The starting design is a 63-residue helical minibinder against a YCII-related protein.

Target sequence: MSRGEVRTVGIPDRNVSARGLVRAPWLNVGMQTFAITYVYSEDTAALDEHRPAHRAYLSALAASGSLLASGPVRQEDMTGALIIVQAPHAGAAIALLEGDPFWQQGLVLDRAVVEWNIVIGAWAETE

Starting design: SFFTREQLRELAREVFREEGIPIDERFVDELAERYSNVKPSEANRKRLKRLMRRAIRRWKAEQ

The binder meets the target with the end of its second helix, its third helix and the loop between them. From helix 2, R34 forms a salt bridge with target D110, and Y35 rests against the same strand residue. In the loop, N37 lies against target W103 and hydrogen-bonds to its backbone, V38 touches target L109, and K39 hydrogen-bonds to target Q105. From helix 3, N44 hydrogen-bonds to target S41, while R47 pairs with target E42 and leans on target L109.

All structures and outcomes here are computed, and none has been tested by experiment. Each mutant is made from the working design, the best one up to that point, and compared with it. Substitutions always refer to the binder.

Owing to Y35L, the complex is predicted to weaken. Y35 lies against target D110 at the end of helix 2, and with leucine there the binder cannot be placed reliably. The smaller side chain may cover this edge of the site less well in the starting design, but there are no dependable new contacts to confirm that.

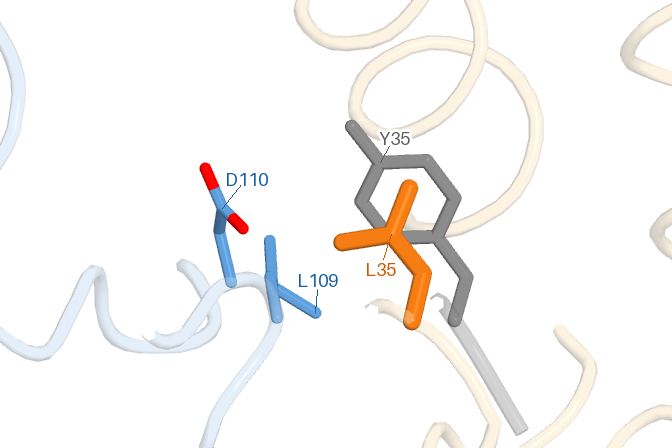
Y35L beside target L109 and D110, with the old side chain in gray, the new one in orange and target residues in blue. Dashes in these pictures mark polar contacts in a single prediction; the description keeps to bonds found in a majority of the models.

N44Q, applied to this binder, yields a looser predicted binder of the target. The helix 3 asparagine hydrogen-bonds to target S41, while the mutant has no well-defined position on the target. Glutamine keeps the amide but carries it one methylene farther out, which may spoil the geometry of that bond.

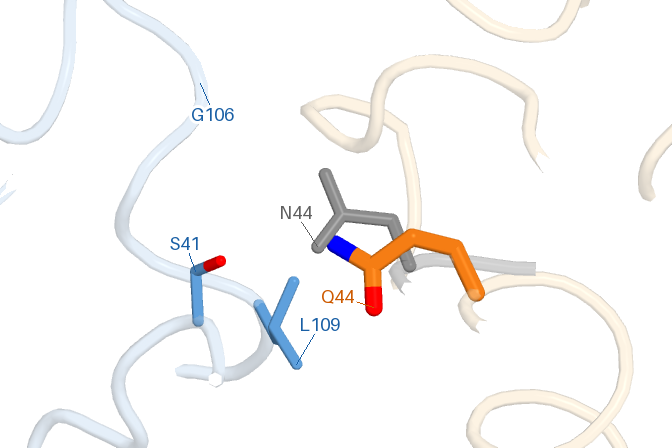
N44Q with target S41, G106 and L109.

The next mutant is N37S+R47I, and it is expected to bind less tightly than the working design. Its placement is uncertain. Serine has less reach than N37 toward target W103, and isoleucine cannot reproduce the salt bridge from R47 to target E42. Either change could be responsible.

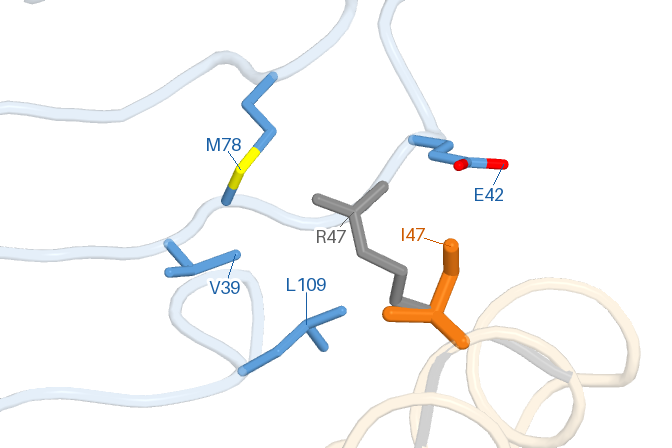
R47I, overlaid on the earlier design's pose, with target V39, E42, M78 and L109.

Taken alone, the N37I variant may well bind less tightly than the working design, according to the prediction. Isoleucine offers hydrocarbon surface to target W103 but has no side-chain group to hydrogen-bond with its backbone, and no clear binding mode emerges. This suggests that the loop position needs the polar amide as well as the right size.

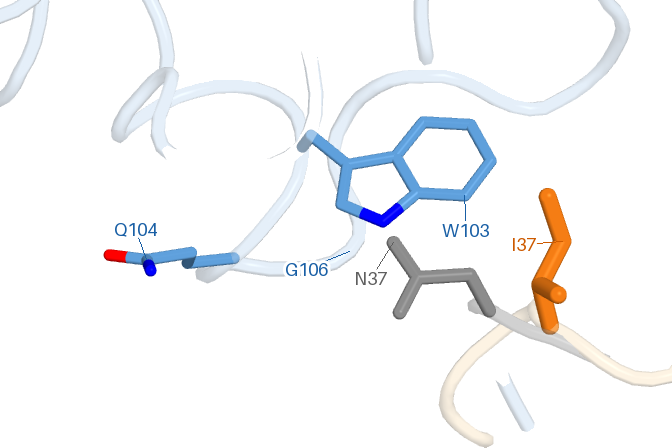
N37I with target W103, Q104 and G106.

With F2Y+K39H, the modelled complex weakens. Near the binder's N-terminus, F2 only grazes target Q104 and G106, whereas K39 rests on target Q105 and hydrogen-bonds to it. The mutant's arrangement is unresolved, so the effect of the added hydroxyl cannot be separated from that of the shorter histidine.

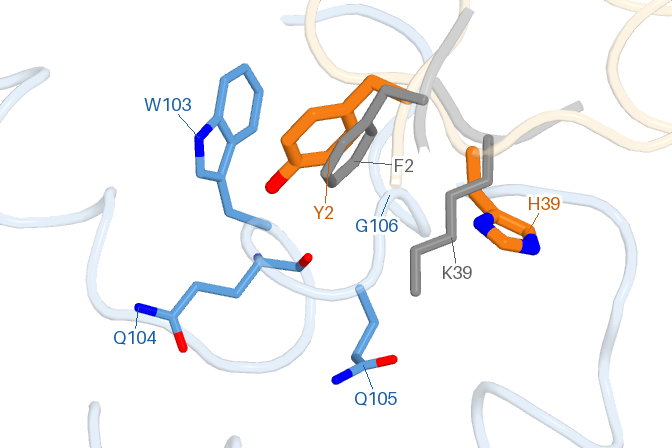
F2Y+K39H, overlaid on the earlier design's pose, with target W103, Q104, Q105 and G106.

P40K yields a much tighter predicted binder and becomes the working design. Neither proline nor lysine at this loop position makes a lasting contact with the target. The change shows up next door, where K39 leaves target Q105 and settles against target G106, forming a hydrogen bond between the two backbones. Proline restricts backbone geometry, so removing it plausibly lets the loop take a shape that fits the target better.

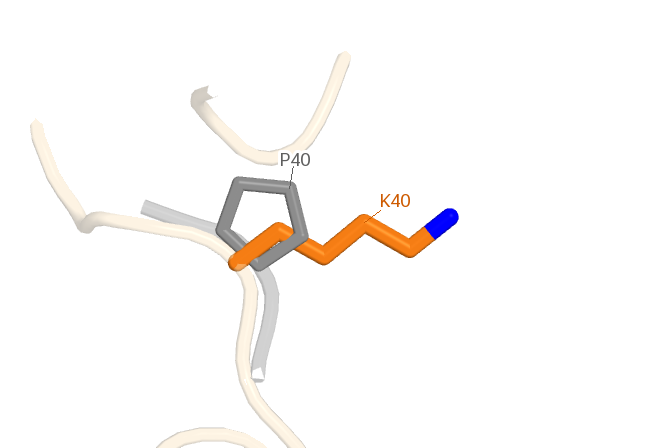
P40K, with no target residue near enough to be drawn.

For N37Y+R47Y, the computed binding is far looser than that of the working design. In that design, N37 holds target W103, and R47 hydrogen-bonds to the backbone of target Y40, pairs with target E42 and lies across target M78 and L109. The mutant finds no convincing fit. Bulky, rigid rings may be hard to accommodate where a compact amide and a flexible chain sat, though the blame cannot be divided between them.

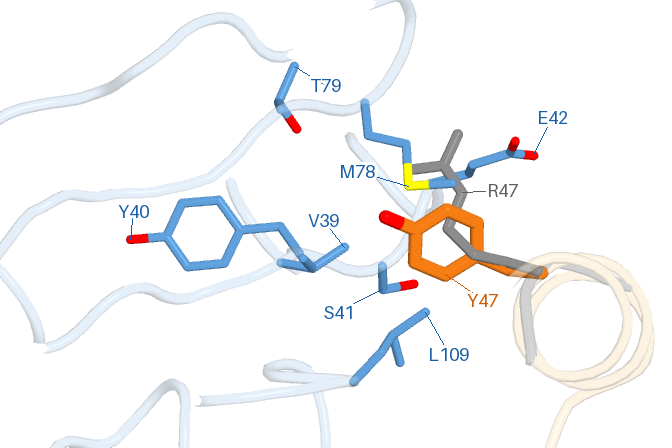
R47Y, overlaid on the earlier design's pose, with target Y40, E42, M78 and L109 among the surrounding residues.

The R47K+R50K variant may well bind more tightly in the prediction, and both substitutions are carried forward. K47 keeps the arginine's contacts, including the bond to the target Y40 backbone and the salt bridge with target E42. One turn along helix 3, K50 stays against target M78 but lacks the salt bridges that R50 made with target E76 and D77. The contacts do not explain the gain, and neither lysine can be credited alone.

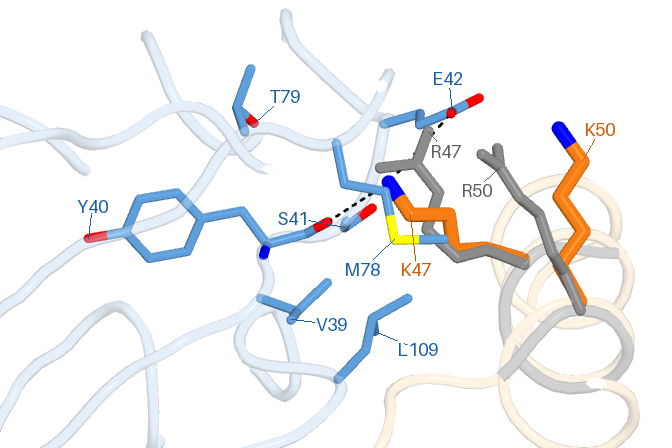
R47K+R50K with nearby target residues including Y40, E42, M78 and L109.

Owing to V38K+R54H, the predicted complex weakens sharply. V38 gives target L109 a small nonpolar partner, and R54, farther along helix 3, pairs with target E76 and touches target M78. The mutant cannot be positioned with any certainty. Lysine puts a charge beside a leucine, and the shorter, mostly neutral histidine is a poor stand-in for arginine in a salt bridge, so both are plausible causes.

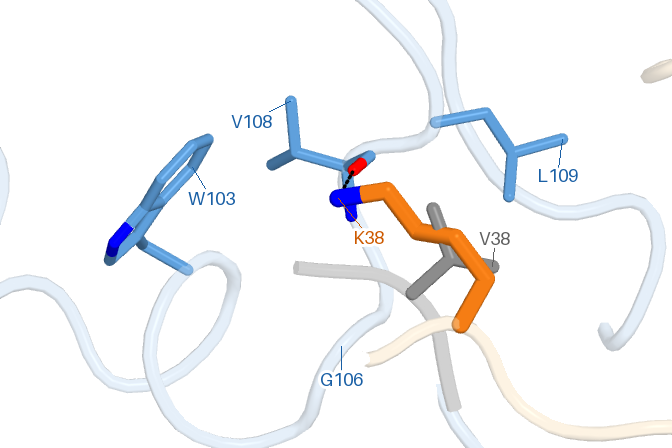
V38K with target W103, G106, V108 and L109.

R34E+R54E gives a far looser binder in the model. R34 and R54 form salt bridges with target D110 and E76 respectively, and with both charges reversed no reliable complex appears. Repulsion is the natural inference, since each glutamate would face an acidic residue, but the pair does not show which site matters more.

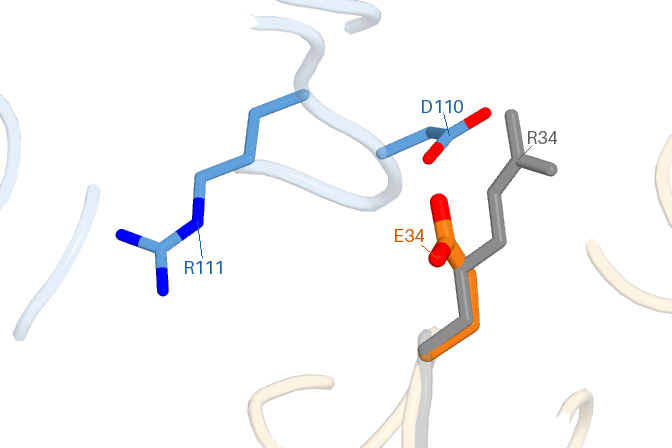
R34E, overlaid on the earlier design's pose, with target D110 and R111.

Next is V38E+L51N, which is predicted to bind far less tightly than the working design. V38 and the helix 3 residue L51 cover target L109 and M78 respectively, and the mutant's binding mode is left undetermined. Polar groups pay a price for shedding water against such greasy side chains. Both charged replacements of V38 fit that reading, although each comes with a second substitution.

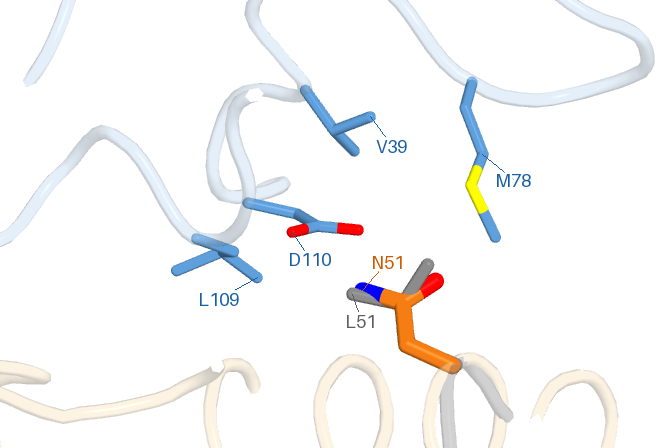
L51N, overlaid on the earlier design's pose, with target V39, M78, L109 and D110.

The R34M+K39R variant is likely, by the same modelling, to bind much more weakly. M34 only brushes target D110, and the salt bridge is gone. R39 keeps the backbone bond to target G106 and adds hydrogen bonds to target Q105, while R54 gains a salt bridge with target D77. These additions evidently do not compensate. The lost charge at position 34 is the most visible cost, though a penalty from R39 is not excluded.

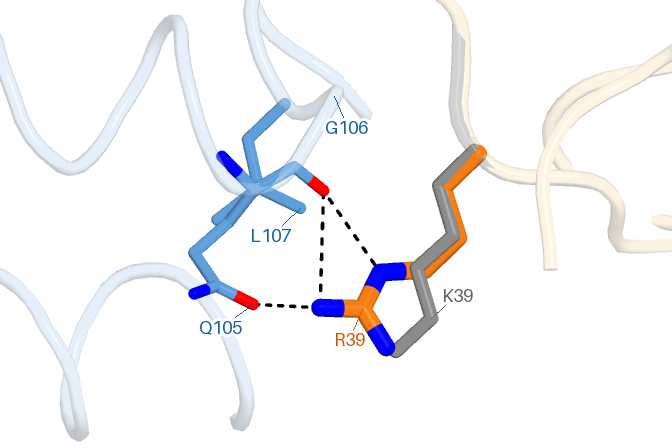
K39R with target Q105, G106 and L107.

With Y35F+L51A, the computed complex becomes much weaker. Phenylalanine removes the hydroxyl from the ring beside target D110, and alanine removes most of the side chain that meets target M78. No trustworthy placement results. Lost nonpolar cover at position 51 would be consistent with the L51N mutant, but neither mutant tests that position by itself.

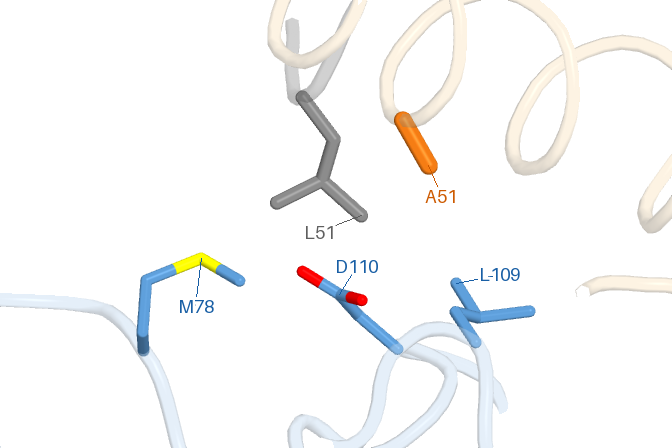
L51A with target M78, L109 and D110.

K39H+N44S yields a markedly looser predicted binder. H39 preserves the contact and the backbone bond with target G106, and F2 picks up a contact with target Q105. S44, however, loses the hydrogen bond to target S41 and makes only a glancing contact with target L109. Together with N44Q, this suggests that asparagine has the length that suits target S41.

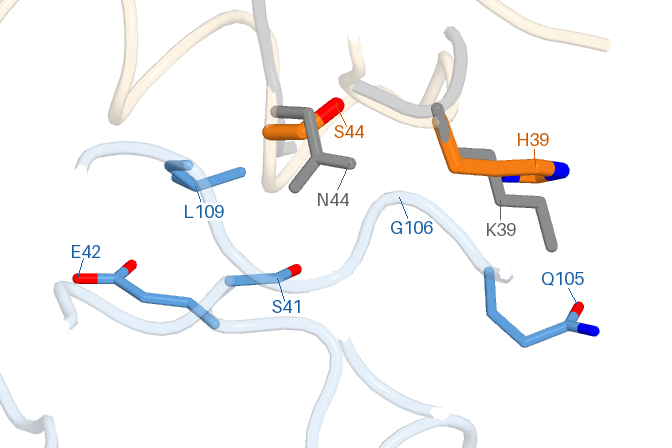
K39H+N44S with target S41, E42, Q105, G106 and L109.

The mutant Y35L+K47Q is predicted to bind more tightly, and it becomes the working design. L35 rests against target D110 as the tyrosine did. Q47 gives up the salt bridge with target E42 but hydrogen-bonds to the backbones of both target Y40 and E42, touches target S41 and stays against target M78 and L109. L51 also gains contact with target L109.

An amide can both donate and accept hydrogen bonds, which may suit this stretch of target backbone better than a charge does. Y35L alone was unfavorable in the starting design, so either its effect depends on its surroundings or K47Q outweighs it. No mutant separates these possibilities.

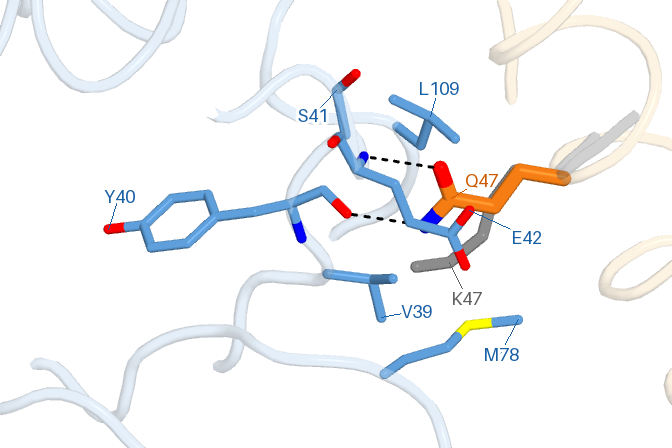
K47Q with target Y40, S41, E42, M78 and L109 among the residues around it.

The K50L+L51R variant may well be a looser binder, as modelled. In the current working design, K50 touches target M78 and forms a salt bridge with target D77, whereas L50 keeps no regular contact. R51 stays against target V39 and M78 and reaches target D110 for a salt bridge, but loses the leucine's contact with target L109. The new ion pair apparently does not repay what the two positions give up.

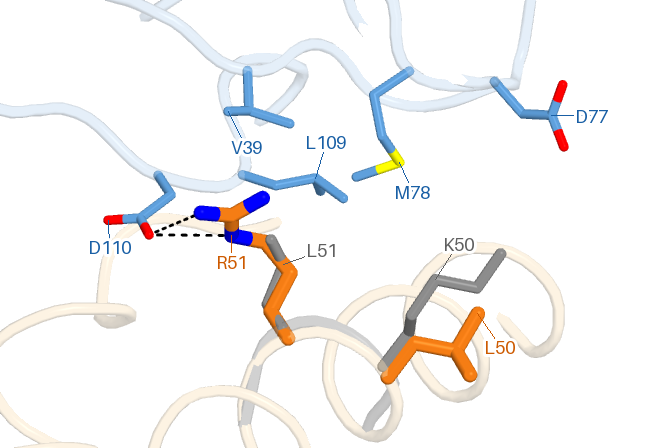
K50L+L51R with target V39, D77, M78, L109 and D110.

With K39H by itself, the complex is predicted to hold about as well as before, and the working design keeps its lysine. H39 makes the same contact and backbone bond with target G106, and R34 lies more closely against target D110. A bond between backbones would be expected to tolerate a change of side chain. This points toward N44S as the cost in K39H+N44S, although that pair was made in an earlier design.

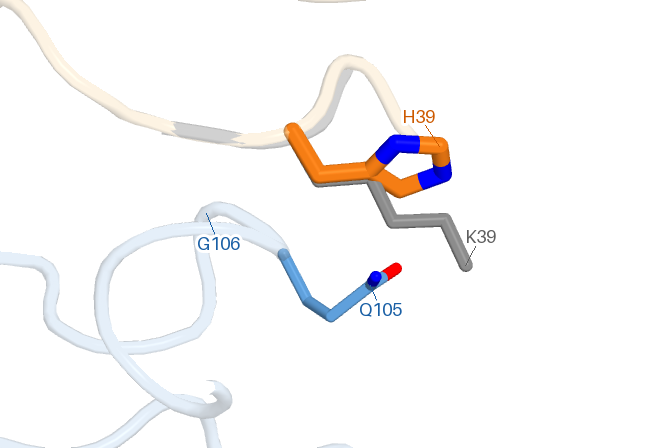
K39H with target Q105 and G106.

The best design overall is Y35L+P40K+R47Q+R50K relative to the start. It is predicted to bind far better than the starting design, and its interface is modelled with confidence.

Final design: SFFTREQLRELAREVFREEGIPIDERFVDELAERLSNVKKSEANRKQLKKLMRRAIRRWKAEQ

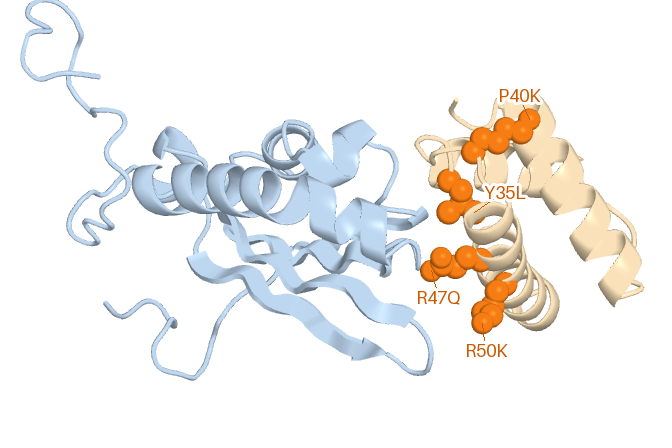
The whole final complex, with the target in pale blue, the binder in pale orange and the side chains that differ from the start as orange spheres.

Against this target, the predictions favor a nonpolar center surrounded by well-placed amides. Binder V38 and L51 cover the patch formed by target V39, M78 and L109. N37 bonds to the target W103 backbone, N44 to target S41, and Q47 to the target Y40 and E42 backbones. Positive side chains suit the acidic rim, with R34 facing target D110 and K50 facing target D77. Leucine serves at position 35 in the final combination. In the loop, lysine is strongly preferred to proline at position 40, apparently because position 39 can then bond to the target G106 backbone, which it does with either lysine or histidine.

The predictions disfavor replacing either asparagine. On the evidence of paired substitutions, they also disfavor charge at position 38, a polar or very small residue at 51, isoleucine or tyrosine at 47, and loss of the positive charge at 34 or 54. Extra salt bridges are no guarantee of tighter predicted binding, since some of the better designs here give them up.